# Editing a minibinder against ribonuclease VapC

The target was VapC from Pseudomonadota, a ribonuclease of the kind found in bacterial toxin–antitoxin systems.

Target sequence: MMLLDTVVLSELRKARPNPGVVAYLKSQAAETVFLSALTIGEIEAGIERQRRVAPEFAGELARWLALMELQFAPFILPVTPAIAKLWGRLCVQTGNKGIDNLIAATALCHNLTVVTRNVKDFELTGVRVFDPFSLPDAGGTAG

Starting minibinder, 69 residues: EEVEVEVFIEEDDEKNRIFIYVRVGDRLYYIFIRKDKNNNTVIKPLLLDFISSLVRGKKVRVRIYRRKR

The predicted pose of the binder on its target:
Amino acid sequence: MMLLDTVVLSELRKARPNPGVVAYLKSQAAETVFLSALTIGEIEAGIERQRRVAPEFAGELARWLALMELQFAPFILPVTPAIAKLWGRLCVQTGNKGIDNLIAATALCHNLTVVTRNVKDFELTGVRVFDPFSLPDAGGTAG
Amino acid sequence: EEVEVEVFIEEDDEKNRIFIYVRVGDRLYYIFIRKDKNNNTVIKPLLLDFISSLVRGKKVRVRIYRRKR
Repeated sequence: MMLLDTVVLSELRKARPNPGVVAYLKSQAAETVFLSALTIGEIEAGIERQRRVAPEFAGELARWLALMELQFAPFILPVTPAIAKLWGRLCVQTGNKGIDNLIAATALCHNLTVVTRNVKDFELTGVRVFDPFSLPDAGGTAG
Repeated sequence: EEVEVEVFIEEDDEKNRIFIYVRVGDRLYYIFIRKDKNNNTVIKPLLLDFISSLVRGKKVRVRIYRRKR
């Protein structure tokens, strides 16, 4: 059971998405992949930043976001009081105050693995992580 | 100038999904749709509106490819 961060979800909209990310997401059953409501908010903030300087692109993003919301609707997880309390504890424990800790709190409360490119940002939270950009190499340690 | 839009539709019953890939020039969009009996009445208008927004102000040539897995 997986929780996608914003970077991983946004990869699907890029001109040349990472093939490992695409293959990973295609390999997952629809019911095993979740989003945080915070991911929706992060994308909306990006749309808002583009609205003045690139309004047609902002419109494209808004329509893409509407498709994502519809398709993930039963699997978009809200921020509950329990998640918010864990977030507060994580912020003190990690010395970091930001969205990554709230994503981690969401995943911990729902027993999910965070799918992210930024594995280091989650190391202190105790959440399980998976990086689909770094697909396996049978050779072991790389330099 | 005419913009080519390619739409690939791939059904996957095992994963309960319909995968739609939309290519506009050198941009490729992946849309992962949960397979649902009522999705066609809600998804299709939103998808068409999205595609229309990508090509606004230009003539379009649309090609649709379907595959069932």

The site on VapC comprised two largely helical stretches, Leu12 to Glu31 and Glu56 to Phe75, which the binder met with its strands, loops and a helix. Each mutant was made from the best design so far and compared with it. All structures and outcomes were computed predictions, untested by experiment.

## The strands and the target's first stretch

The first edit was Arg27→Ser, in the binder's third strand, where arginine had rested against target Ala15. Its predicted effect on binding was essentially nil, and it was not kept. Serine still touched Ala15, suggesting that this contact did not require a long, charged side chain.

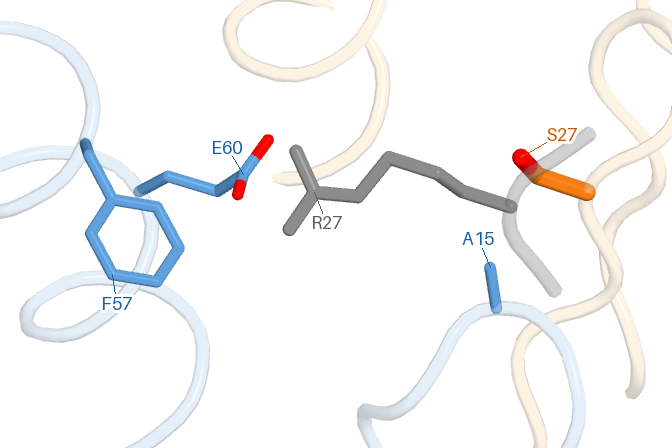
Arg27→Ser, with the old side chain in gray, the new one in orange, and target Ala15, Phe57 and Glu60 in blue. Here and below, any dashes link polar atoms that lie close in one sampled model; the discussion ignores those that don't recur across predictions.

Arg17→Lys altered a second-strand residue that had hydrogen-bonded to the backbone of target Gln28 and touched Ala30. The substitution was neutral for predicted affinity, so arginine stayed. Lysine bonded to the backbone of target Leu25, Lys26 and Gln28, while binder Asn16 lost its bond to target Glu31. Either positive side chain seemed able to serve these backbone oxygens.

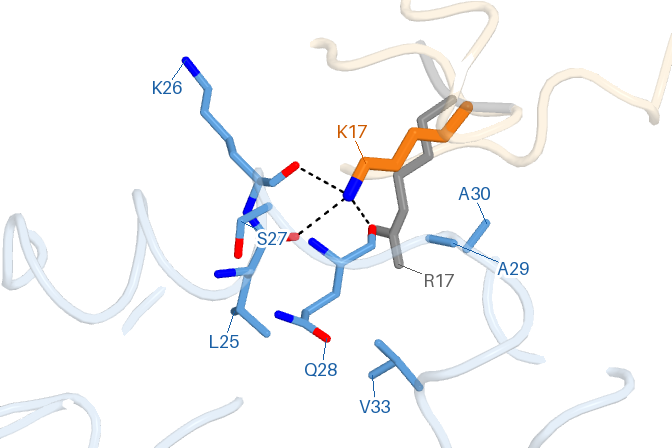
Arg17→Lys beside target Leu25, Lys26, Gln28 and Ala30.

Further along that strand, Phe19→Trp replaced a ring that had lain against target Lys26. Introducing it raised the predicted affinity, and this mutant became the best design so far. Tryptophan kept Lys26 and took over target Leu12 and Leu25 from binder Phe32, while binder Tyr29 gained contacts with target Glu60 and Trp64. The larger ring probably filled this hydrophobic patch better and resettled the neighbouring strand.

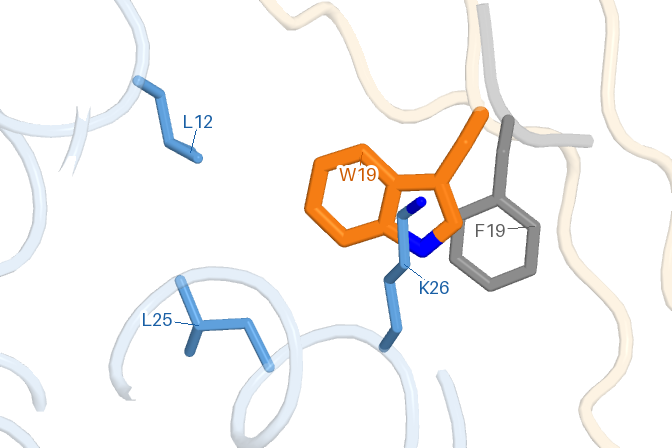
Phe19→Trp with target Leu12, Leu25 and Lys26.

## The end of the third strand

Arg34→Met changed a residue that had touched target Ala30 and Phe75 and hydrogen-bonded to the backbone of Ala30 and Gln71. Its computed effect was to reduce binding, and it was dropped. Methionine lay against target Ala30, Phe72 and Phe75 but made no hydrogen bonds. Nonpolar contact apparently could not replace arginine's hold on the target backbone.

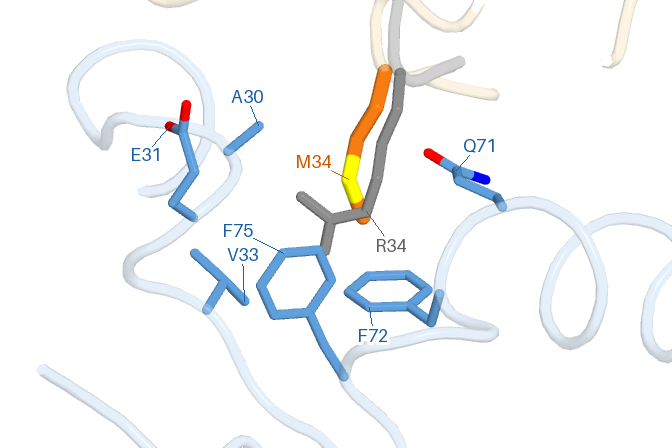
Arg34→Met among target Ala30, Gln71, Phe72 and Phe75.

Next door, Ile33→Thr replaced a side chain that had leaned on target Gln71. The substitution reduced predicted affinity, so isoleucine remained. Threonine still touched Gln71 and bonded to it through its own backbone, but binder Tyr29 and Tyr30 lost their hydrogen bonds to target Glu60 and Trp64, respectively. The smaller, more polar residue may have shifted the whole strand.

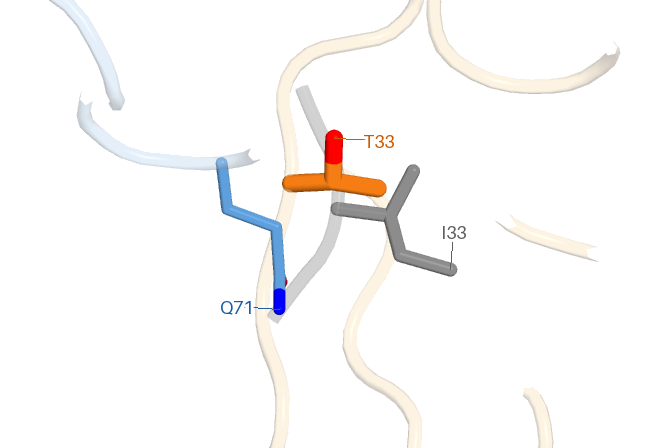
Ile33→Thr next to target Gln71.

## The helix end and the following loop

Leu54→Met lay in the binder's helix, where leucine had contacted target Glu60. Introducing this edit lowered the modelled affinity, and the mutant was set aside. The complex could not be modelled with confidence, leaving no contacts to explain the result.

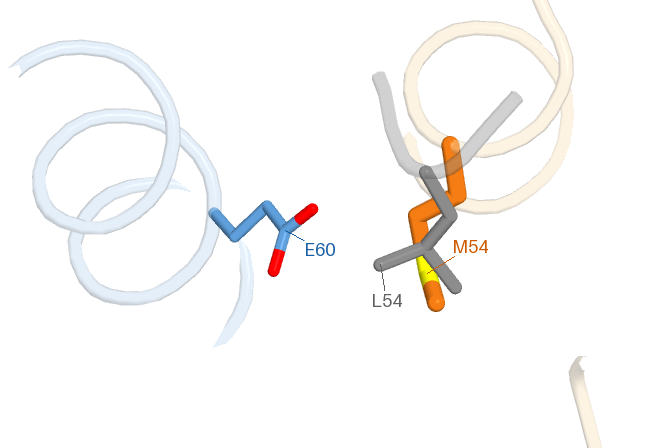
Leu54→Met beside target Glu60.

In the following loop, Arg56→Ala replaced a residue that had formed salt bridges with target Glu56 and Glu60. The predicted result was weaker binding, so arginine was retained. No dependable placement of the binder emerged, but alanine cannot pair with glutamate, and the loss of positive charge beside this acidic patch was a likely cause.

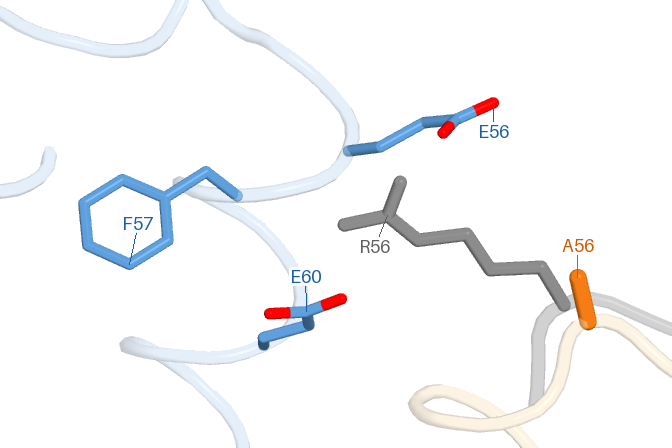
Arg56→Ala near target Glu56, Phe57 and Glu60.

## Across the face of the sheet

The next mutant combined Asn16→Trp and Trp19→Tyr in the second strand. Asparagine had hydrogen-bonded to target Glu31, and tryptophan had covered target Leu12, Leu25 and Lys26. Together the substitutions greatly reduced predicted affinity, and neither was kept. The binding arrangement was uncertain. Extra bulk at binder position 16 or a smaller, more polar ring at 19 could have been responsible, but the two could not be separated.

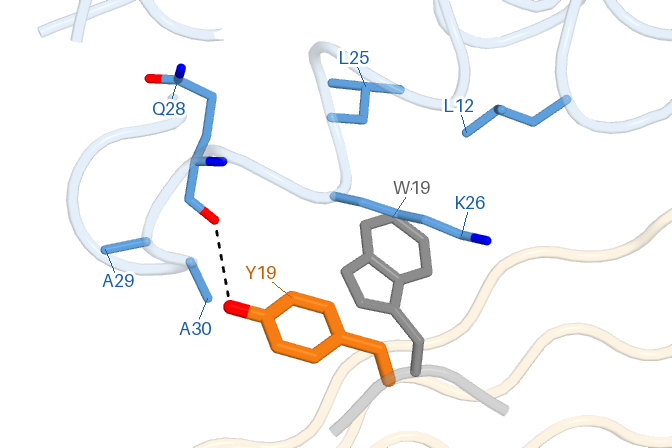
Trp19→Tyr facing target Leu12, Leu25 and Lys26.

Glu10→Tyr and Tyr29→His also came together. The first-strand glutamate had formed a salt bridge with target Lys26, while the third-strand tyrosine had touched target Arg13 and Trp64 and bonded to Glu60. Introducing the pair sharply lowered computed affinity, and both were discarded. With no reliable structure to inspect, the missing negative charge and the shorter ring were both plausible causes.

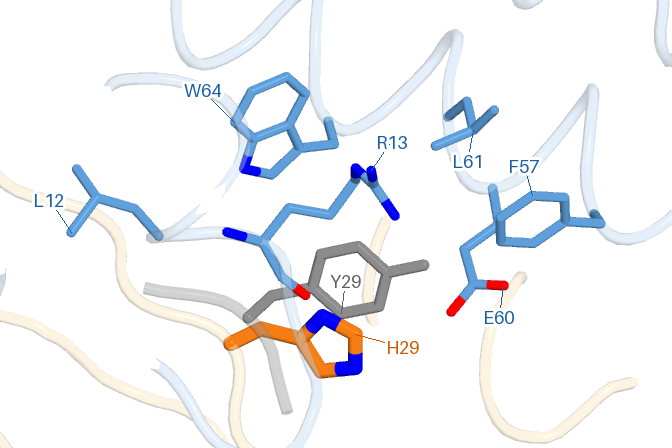
Tyr29→His with target Arg13, Glu60, Leu61 and Trp64.

## Along the target helix bearing Glu60

Ser53→Thr added a methyl group to a helix residue that had touched target Arg63. Its predicted effect was to weaken binding, so serine stayed. Threonine hydrogen-bonded to Arg63 and reached target Glu60, but binder Tyr29 lost its contacts with target Glu60 and Trp64. The branched side chain may have bought local contacts at the expense of the fit nearby.

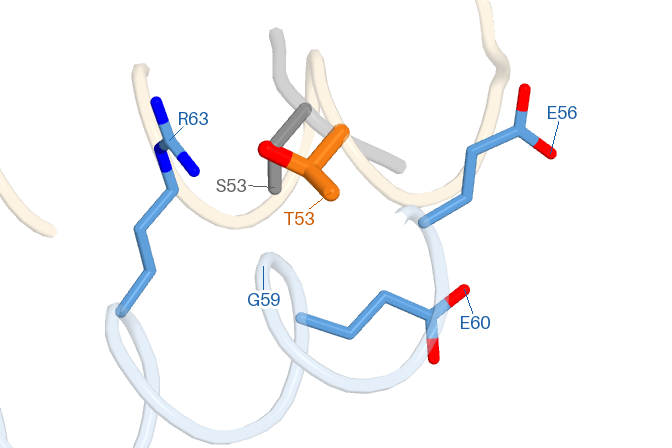
Ser53→Thr alongside target Glu56, Glu60 and Arg63.

Arg27→Tyr revisited a third-strand residue that, in the best design so far, formed a salt bridge with target Glu60. The substitution reduced modelled affinity and was not adopted. The binder's position was poorly defined, though tyrosine could not have supplied that charge pair. This might explain why serine had been tolerated earlier: the starting design had no such bridge to lose.

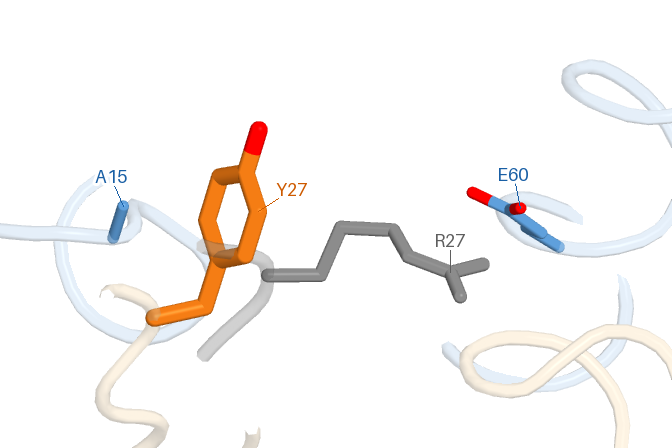
Arg27→Tyr with target Ala15 and Glu60.

Phe50→Leu and Leu54→Met were then combined in the binder's helix. Phenylalanine had lain against target Arg63, Trp64 and Leu67, and leucine against target Glu60. Introducing both raised predicted affinity greatly, making this the best design so far. Binder Leu50 kept Arg63 and Leu67 but traded Trp64 for Glu60, which binder Met54 and Tyr29 also pressed against.

Because Leu54→Met alone had been unfavorable, the gain appeared to depend on Leu50, perhaps because a less bulky side chain let the helix settle more closely. Whether methionine helped in this new setting remained open, as Phe50→Leu was never tried alone.

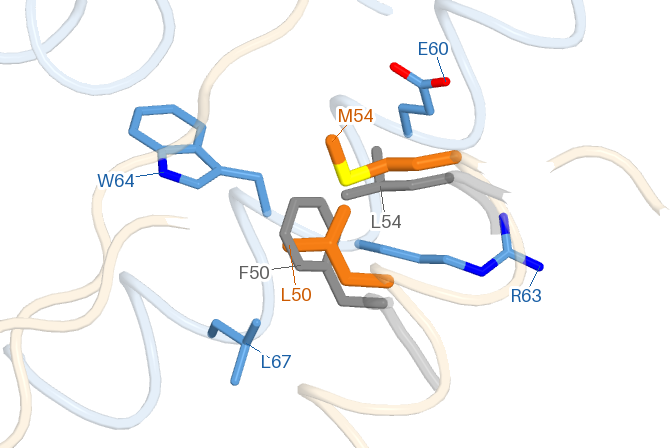
Phe50→Leu and Leu54→Met opposite target Glu60, Arg63, Trp64 and Leu67.

Another mutant paired Ile31→Leu with Leu50→Val. The third-strand isoleucine had touched target Leu67, and the helix leucine had touched target Glu60, Arg63 and Leu67. The computed effect was a large loss of binding, and neither edit was carried forward. No trustworthy complex was obtained. Valine, shorter and less suited to a helix, may have left a gap, or the reshaped side chain at position 31 may have fitted poorly.

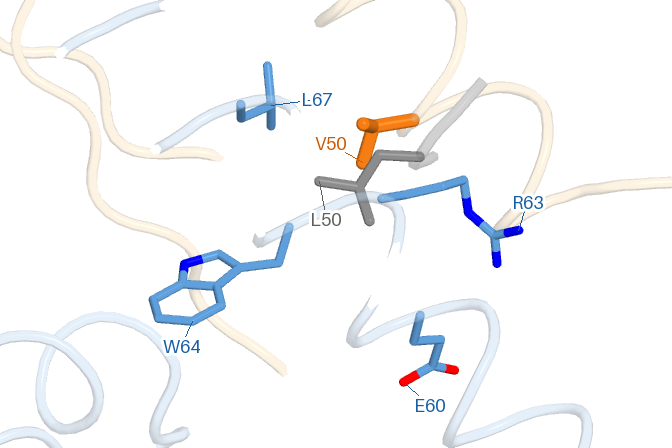
Leu50→Val facing target Glu60, Arg63, Trp64 and Leu67.

## The target's loops and the third strand

Lys15→Gln removed the charge from a binder loop residue that had rested on target Ser27, Gln28 and Ala29. The substitution left predicted affinity about the same, so lysine stayed. Glutamine only grazed that stretch, while binder Ile31 gained contact with target Met68 and binder Arg34 regained a bond to the backbone of target Gln71. Either the loop contact mattered little or those gains offset it.

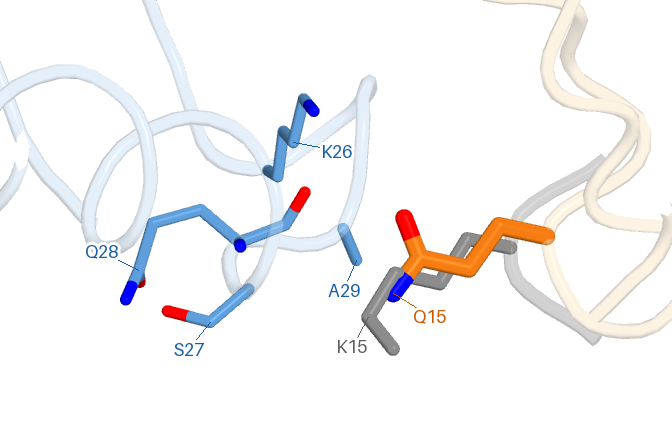
Lys15→Gln near target Lys26, Ser27, Gln28 and Ala29.

Tyr29→Phe took the hydroxyl from a ring that had sat among target Arg13, Glu60, Leu61 and Trp64 and hydrogen-bonded to Glu60. Introducing it lowered the expected affinity, and tyrosine was retained. Phenylalanine touched all the same residues but lacked the hydrogen bond, which pointed to that bond as a useful part of the interface.

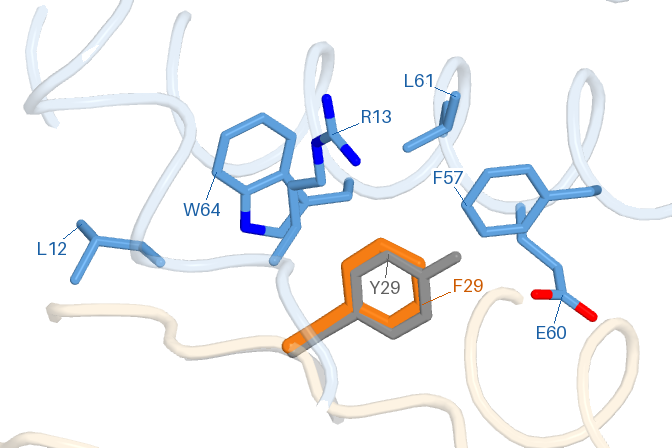
Tyr29→Phe among target Arg13, Glu60, Leu61 and Trp64.

Leu28→Ser changed the adjacent strand residue, which had lain against target Ala15 and Pro17. Its predicted effect was to improve binding, and the edit was kept. Serine gave up those nonpolar contacts and hydrogen-bonded to the backbone of target Lys14 and Ala15. Loops often leave backbone groups unpaired, so a small polar partner probably suited this one better than leucine had.

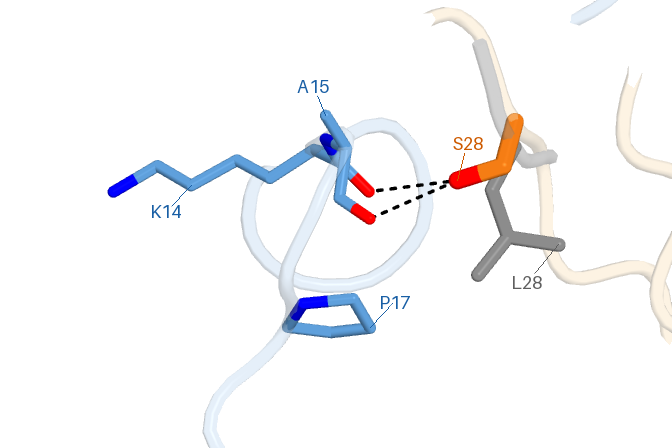
Leu28→Ser beside target Lys14, Ala15 and Pro17.

## The whole interface

The best design overall carried Phe19→Trp, Leu28→Ser, Phe50→Leu and Leu54→Met. It was predicted to bind far better than the starting design, and its interface was modelled with confidence.

Final sequence: EEVEVEVFIEEDDEKNRIWIYVRVGDRSYYIFIRKDKNNNTVIKPLLLDLISSMVRGKKVRVRIYRRKR

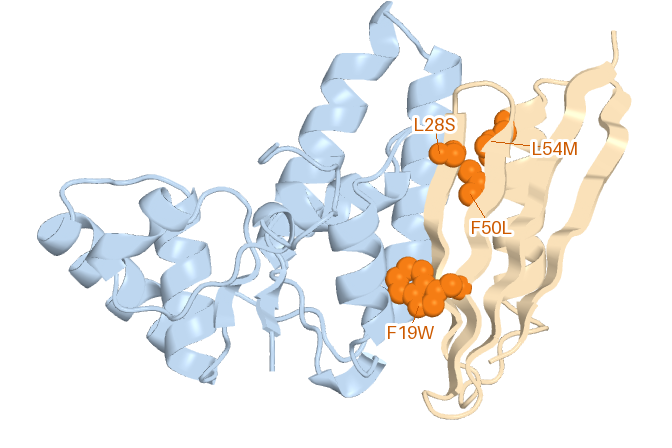
The final complex, with the target in pale blue, the binder in pale orange and the side chains that differ from the start as orange spheres.

On the binder's strands, the predictions favored a large aromatic tryptophan at position 19 over target Leu12 and Leu25, and a small hydrogen-bonding serine at 28 beside the target's loop backbone. At position 29 they favored tyrosine, whose ring met target Trp64 while its hydroxyl reached Glu60. In the helix, they favored a medium-sized leucine at 50 together with methionine at 54, and serine over threonine at 53.

Around this core, they favored arginines at binder positions 27 and 56 facing the target's glutamates, and at 34 near target Ala30 and Gln71. Positions 15 and 17 tolerated the polar replacements tried. The changes to avoid, by these predictions, were stripping charge from established salt bridges, removing the Tyr29 hydroxyl, making position 34 nonpolar and putting threonine at 33. The edits at 10, 16 and 31, like valine at 50, fared poorly only as members of pairs, so their individual effects remained unknown.